Client: The target is a major latex protein domain containing protein from Cannabaceae.

Target sequence: MAQLTKIEVQLEIKSSAESFYEVFRSKQHLFPIICPDLVKSIKVIKGDWESVGSIKEWDYVAGNAETAKEMVEEIDEKNKAISLKVLDGEATKYYKNMKFTLQVRGMEQGGSSVKWTLEYEKLNKDIPAPTKYSEAFQVLARNVDAFLSKYA

Starting minibinder: MKLSKDKESRIKEKIKSPKNGPGIFPGRFPNDGSLRIFLYSPSKGIAYSFPYENPLEEKLKQVFIEEELKELKKEFPEELEEIEKLKEEYRKQ

This is the structural model for those sequences.
């Protein structure tokens, strides 16, 4: 029987694809002010805020308070997509090969479509699907959209 | 927190780019009105938000280098003054 290996979320937002993508692409330092109950801190531990291969340490909430180290794995500027690989953290006690992918696409009628994907493998079959991270992303995305309408 | 229009423009500029100078922004969390402080240090690559009741001076030294602390005093004098007033109100509780 195949394991669940992917969670996908699609959202419609009011912001332009460029402005929304840019926050995730190069301005993640804004997350603790945009959504302080979800993201307590982010620290660059290797590289910078913009480059592939950069590693950031997050203190965040997904159900419970957690920490993680994430590496920027791939950036596709043309398609407004970015992939992040989880290197370490609470989630790695339960899942391996965790990878988040964000893609943002403008809609013809205005606003944007956001696709967020979590790829993962459970360390054993009794572990639940990591739906708490998709829930956390939806909160973050809605707060980013609201922030951009006020401050962008 | 109430800000002048010119001051809001400066804060928006600092918020928009991680390569701009350091930032400090006291504010109230919308859900419960609690006071929080956001700190951003481009030199250390740290962006951090915390409830006000924590020791501020230790957090400033943890997050900022001395050059950034001098820049904060120059660019955010009203925010720093507001934080000092809130520290006094908090101690009296």
């Amino acid at each position: 029987m195949a394991q669940l290996t992917k969670i996908e979320v699609q959202l419609e937002i009011k912001s332009s694809a460029e402005s929304f993508y840019e926050v995730f692409r190069s301005k993640q330092h804004l997350f603790p002010i945009i959504c302080p109950d979800l993201v307590k801190s982010i620290k660059v531990i290797k590289g910078d805020w913009e480059s592939v291969g950069s590693i950031k340490e997050w203190d965040y909430v997904a159900g419970n308070a957690e920490t993680a180290k994430e590496m920027v794995e791939e950036i596709d500027e043309k398609n407004k997509a970015i992939s992040l690989k989880v290197l370490d953290g609470e989630a790695t006690k339960y899942y391996k090969n965790m990878k988040f992918t964000l893609q943002v696409r403008g809609m013809e009628q205005g606003g944007s479509s956001v696709k967020w994907t979590l790829e993962y493998e459970k360390l054993n079959k009794d572990i639940p699907a990591p739906t708490k991270y998709s829930e956390a992303f939806q909160v973050l995305a809605r707060n980013v959209d609201a922030f951009l309408s006020k401050y962008a | 927190m109430k800000l002048s229009k010119d001051k809001e423009s400066r804060i928006k500029e600092k918020i928009k780019s991680p390569k701009n100078g350091p930032g400090i922004f006291p504010g109230r969390f919308p859900n419960d009105g609690s006071l929080r402080i956001f700190l951003y240090s481009p030199s250390k690559g740290i962006a951090y938000s915390f409830p006000y009741e924590n020791p501020l001076e230790e957090k400033l030294k943890q997050v900022f280098i001395e050059e950034e602390l001098k820049e904060l005093k120059k660019e955010f004098p009203e925010e720093l003054e507001e934080i000092e007033k809130l520290k006094e109100e908090y101690r009296k509780q």

Consultant: The structures and outcomes here are all predictions, and none of these binders has been made or measured.

Client: What does I15D do in the binder's first helix?

Consultant: It ranks worse than the start, which stays our reference. A hydrophobic side chain becomes a charged one, but neither version has a reliable position on the target, so contacts cannot explain the drop.

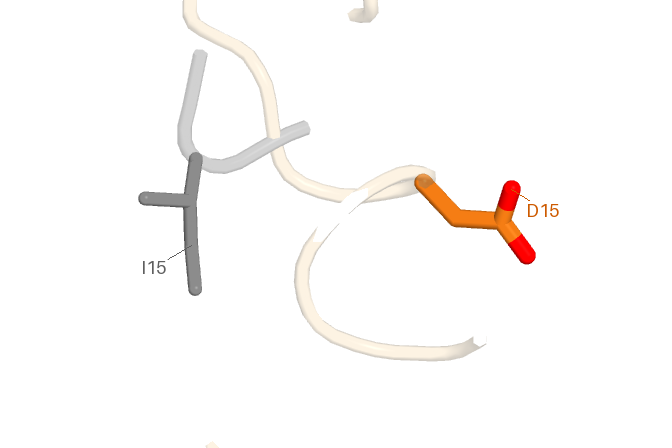
I15D, with the old binder overlaid on the new pose; close-ups show old side chains gray, new ones orange and target residues blue, though none is near enough here. Dashes in these pictures mark polar contacts in a single prediction; the discussion ignores those that don't recur across predictions.

Client: And P18H, in a loop?

Consultant: That scores below the reference. Histidine replaces a rigid proline, but the binder's placement remains too uncertain to suggest a cause.

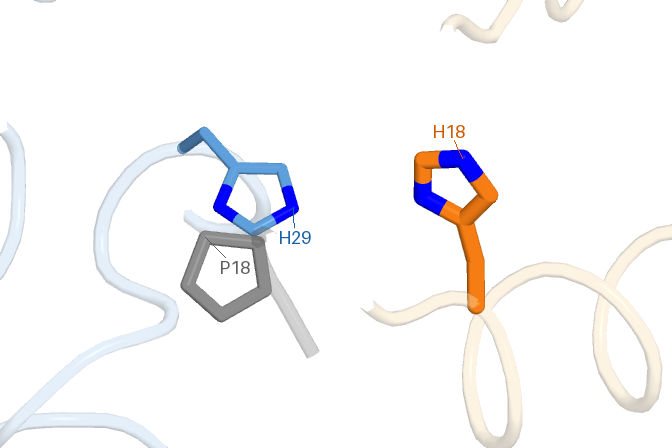
P18H near target His29, with the old binder overlaid.

Client: How about Y40V/A47W?

Consultant: The pair is expected to hurt. The binder's second strand loses an aromatic ring and its third gains one. With no dependable pose and both swaps made together, neither can be singled out.

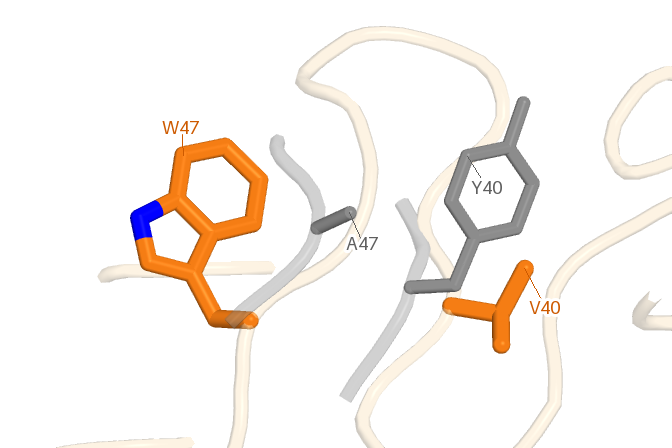
Y40V/A47W with the old binder overlaid and no target residue nearby.

Client: What about A47Q?

Consultant: It is inferior by the score. Glutamine is longer and more polar than alanine, but again there is no trustworthy interface to interpret.

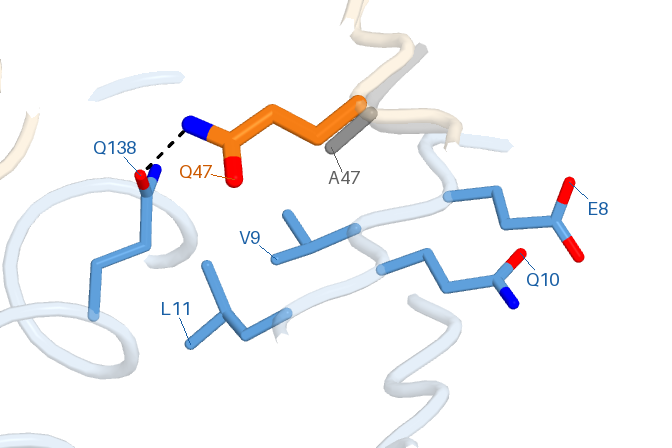
A47Q near target Gln10, Leu11 and Gln138, with the old binder overlaid.

Client: What happens with F38Y, on the second strand?

Consultant: This candidate ranks far better and becomes the reference. The binder now has a well-defined pose, with its Tyr38 resting against target Pro32 and Ile33 and hydrogen bonding to the backbone of target His29. Tyrosine adds only a hydroxyl, which probably anchors the ring on this nonpolar patch.

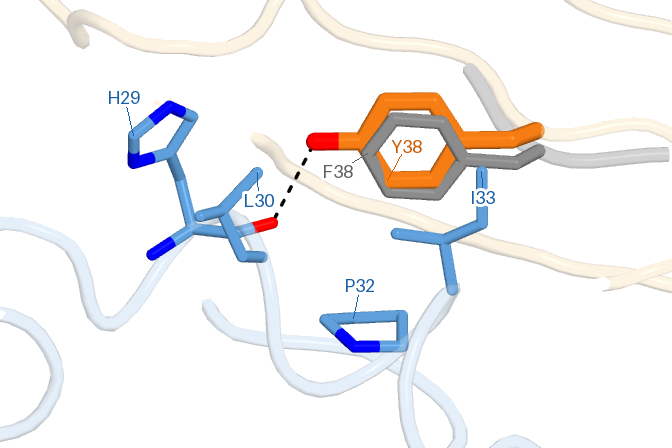
F38Y with target His29, Leu30, Pro32 and Ile33.

Client: And S49W, on the third strand?

Consultant: It is predicted to be very harmful. Binder Ser49 sits against target Pro32, hydrogen bonds to its backbone and pairs backbone to backbone with target Lys40. With tryptophan the pose becomes uncertain, likely because the large ring cannot fit where serine does.

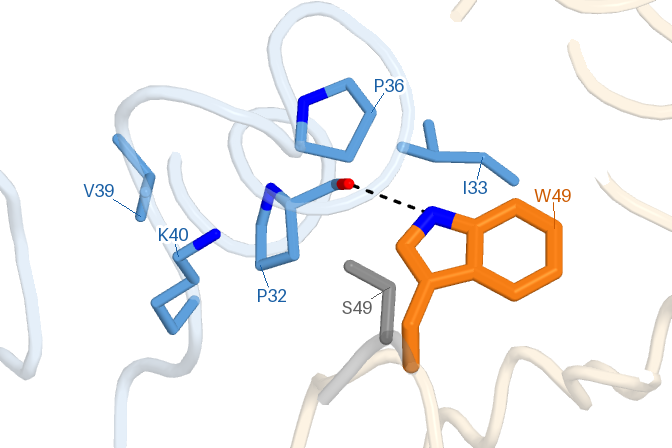
S49W with target Pro32, Pro36 and Lys40.

Client: How does I15Y/G27F fare?

Consultant: It scores above the reference, and both swaps carry forward. Binder Gly27 has no steady partner, whereas Phe27 lies against target Ile33 and Pro36. Binder Tyr15 keeps isoleucine's contact with target Leu30 but loses Ile33 and a backbone hydrogen bond to His29. Binder Glu8 and Lys12 also leave target Tyr151. The new hydrophobic packing may outweigh these losses, though neither swap is seen alone.

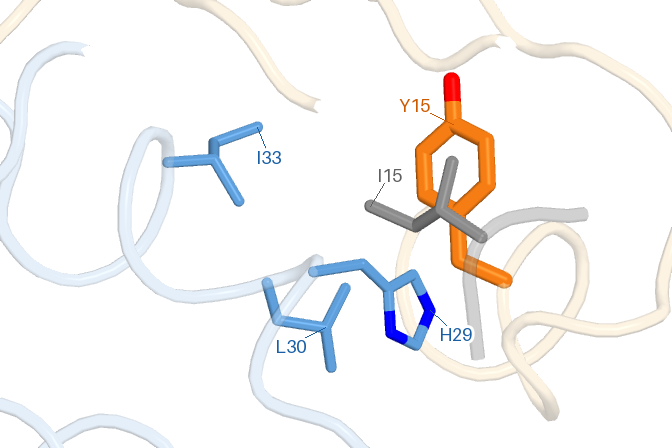
I15Y with target His29, Leu30 and Ile33.

Client: What about K19L, in the loop after the first helix?

Consultant: It ranks far worse. Binder Lys19 only grazes target Glu50, and leucine finds no lasting partner. Binder Ile11 also loses target Ile33, and binder Tyr15 loses target Leu30, suggesting that the swap disturbs how the helix sits.

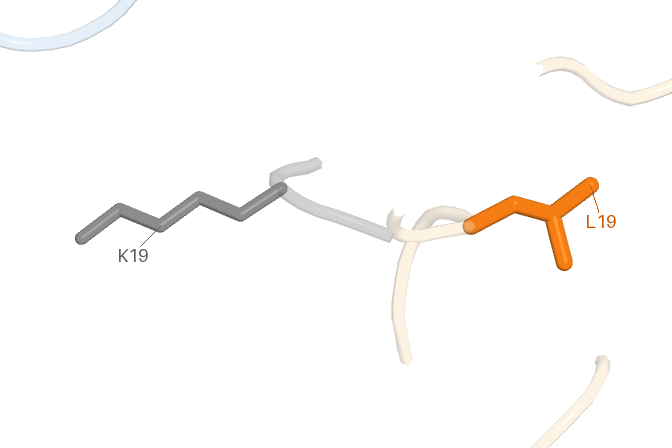
K19L with the old binder overlaid and no target residue nearby.

Client: And F29N, on the first strand?

Consultant: That is superior by the score, making it the new reference. Binder Phe29 leans on target Pro36 and Asp37. Asparagine keeps the proline contact and hydrogen bonds to the aspartate, whose charge probably suits an amide better than a nonpolar ring. Elsewhere, binder Lys12 and Pro30 pick up target Tyr151 and Pro36, respectively. The costs are binder Ile11's packing against target Ile33, binder Arg36's salt bridge to target Asp37, and binder Tyr40's hydrogen bond to target Trp49.

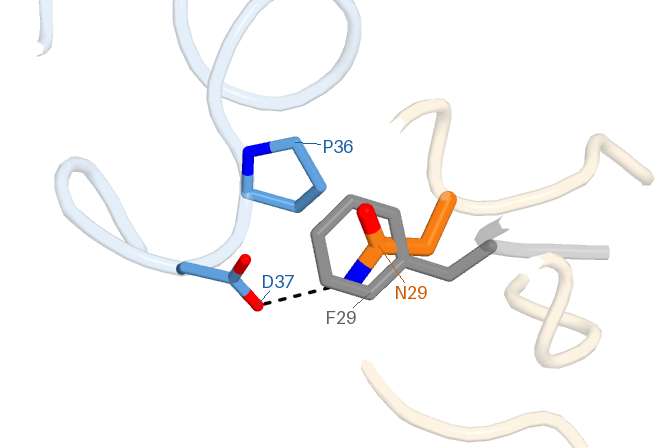
F29N with target Pro36 and Asp37.

Client: What does K19L do on this reference?

Consultant: It is expected to hurt. Here binder Lys19 has no steady contact, while leucine reaches target Leu30, Ile33 and Phe147 and makes a backbone hydrogen bond to His29. Binder Tyr40 regains its hydrogen bond too. However, binder Lys16 loses its backbone bond to target Lys27, and binder Pro18 leaves target His29 and Trp49. The loop's existing arrangement may be worth more than the added contacts.

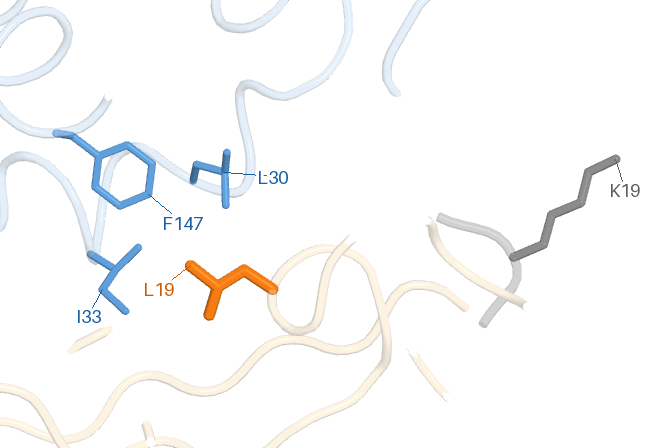
K19L near target Leu30, Ile33 and Phe147, with the old binder overlaid.

Client: How about K12R, in the first helix?

Consultant: It scores about level, so the reference stands. Both side chains are long and positive, and both lie against target Tyr151.

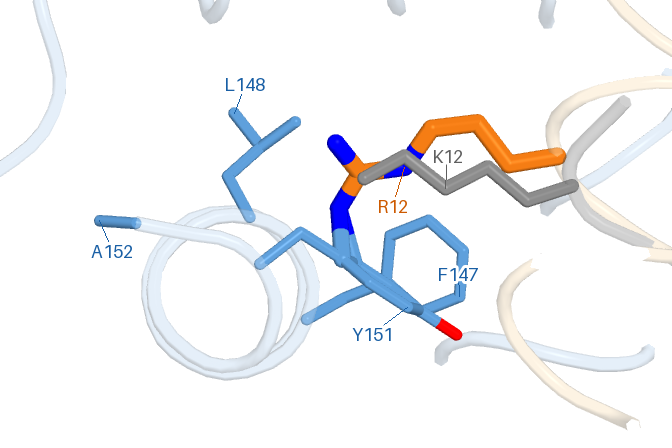
K12R with target Phe147, Leu148 and Tyr151.

Client: And K5E/I11V, in the same helix?

Consultant: The pair is predicted to be harmless, but is not kept. Binder position 5 has no regular partner with either charge. Binder Ile11 just brushes target Ile33, while the smaller valine meets target Phe147 and Tyr151, without a net gain for this candidate.

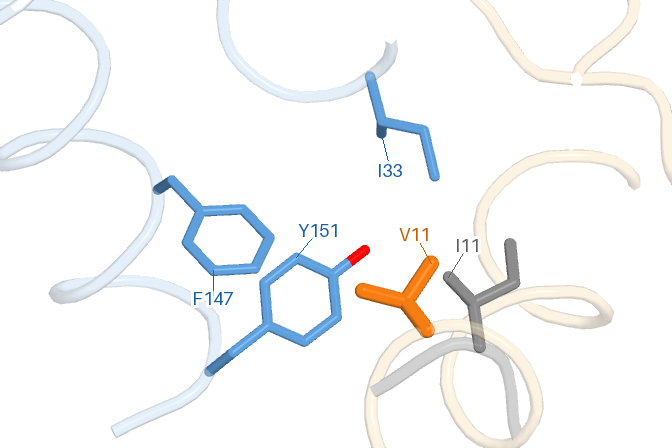
I11V with target Ile33, Phe147 and Tyr151.

Client: What about I11V/Y40F?

Consultant: It ranks about the same, leaving the reference unchanged. Binder Val11 touches target Ile33, Phe147 and Tyr151, and binder Phe40 rests on target His29 and Trp49 as tyrosine does. The extra helix contacts bring no evident reward.

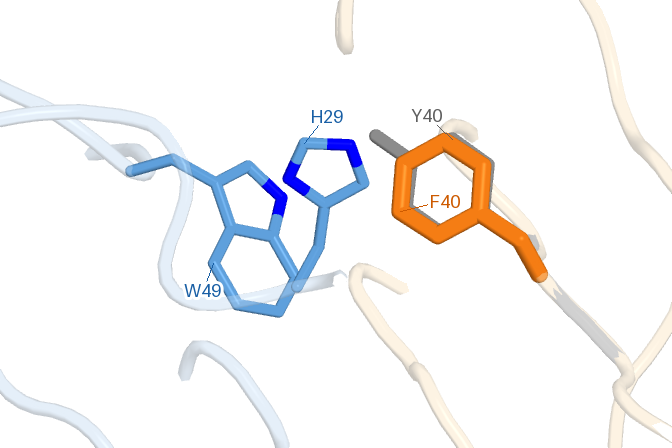
Y40F with target His29 and Trp49.

Client: What does Y38R do?

Consultant: It scores far below the reference. Binder Arg38 retains the hydrogen bond to target His29's backbone and the contact with Ile33, but loses Pro32. A flexible, charged chain probably covers this patch poorly. Together with the phenylalanine result, that suggests the site needs both a ring and a hydrogen bond donor.

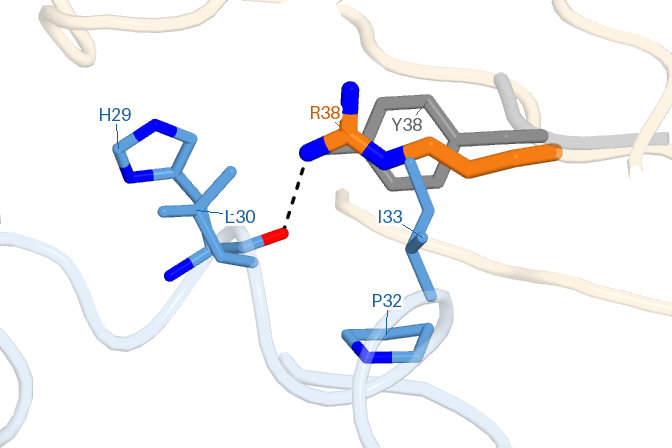
Y38R with target His29, Leu30, Pro32 and Ile33.

Client: And Y40F alone?

Consultant: It is predicted to be neutral, and tyrosine stays. Either ring lies against target His29 and Trp49, so this hydroxyl appears dispensable.

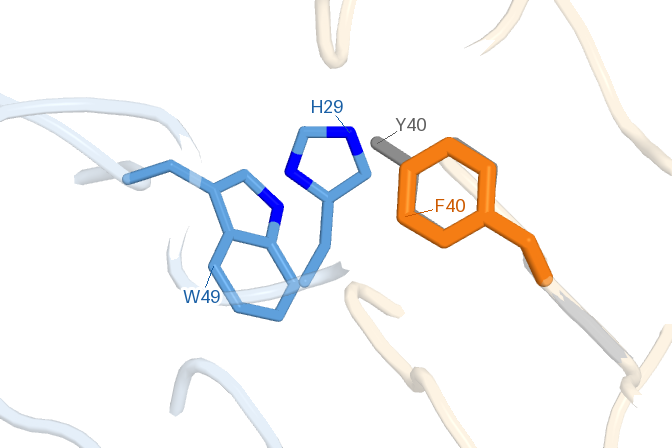
Y40F beside target His29 and Trp49.

Client: How about I11V alone?

Consultant: The score is essentially unchanged, as is the reference. Isoleucine's glancing touch on target Ile33 gives way to no steady contact, suggesting that this position contributes little here.

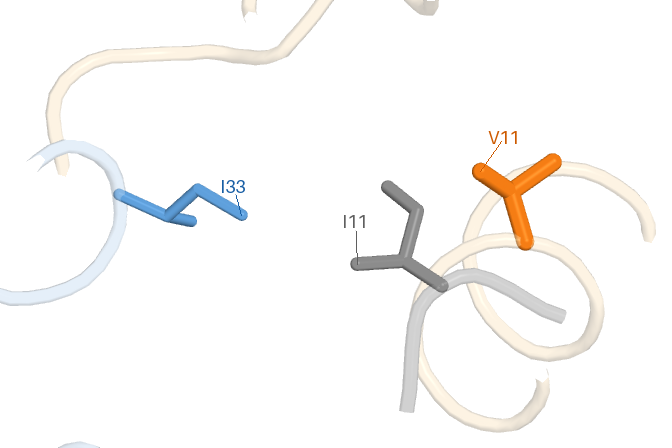
I11V beside target Ile33.

Client: What happens with Y48K, on the third strand?

Consultant: It ranks alongside the reference and is not adopted. Lysine lies against target Ser41 just as tyrosine does, so that contact seems not to need a ring.

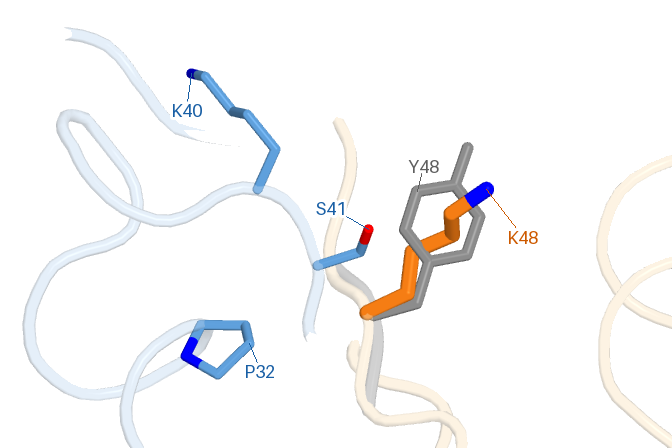
Y48K with target Pro32, Lys40 and Ser41.

Client: Which design is best overall?

Consultant: The one carrying I15Y/G27F/F29N/F38Y, which ranks far better than the start and has a confidently predicted interface.

Its sequence: MKLSKDKESRIKEKYKSPKNGPGIFPFRNPNDGSLRIYLYSPSKGIAYSFPYENPLEEKLKQVFIEEELKELKKEFPEELEEIEKLKEEYRKQ

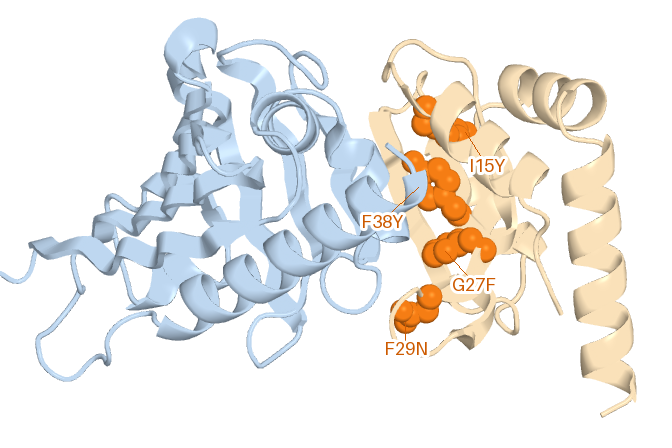
The final complex, with the target pale blue, the binder pale orange and side chains changed from the start as orange spheres.

Client: So what does this target want from a binder?

Consultant: The predictions favor nonpolar cover for target Pro32, Ile33 and Pro36, with hydrogen bonds around it. The clearest preference is tyrosine at binder position 38, supplying both ring and donor. Beside target Asp37, binder position 29 does better with asparagine than phenylalanine. Binder Phe27 and Tyr15 are favored as a pair, with the tyrosine against target His29 and Leu30 in the final model.

The binder's third strand pairs with the target backbone, its Gly45, Ala47 and Ser49 bonding to target Val44, Ile42 and Lys40, respectively. Binder Pro18 and either tyrosine or phenylalanine at 40 cover target His29 and Trp49.

On the binder, the predictions argue against tryptophan in place of the small Ser49, arginine at 38, and leucine at 19, even when it adds contacts. They leave room for valine at 11, arginine at 12 and lysine at 48.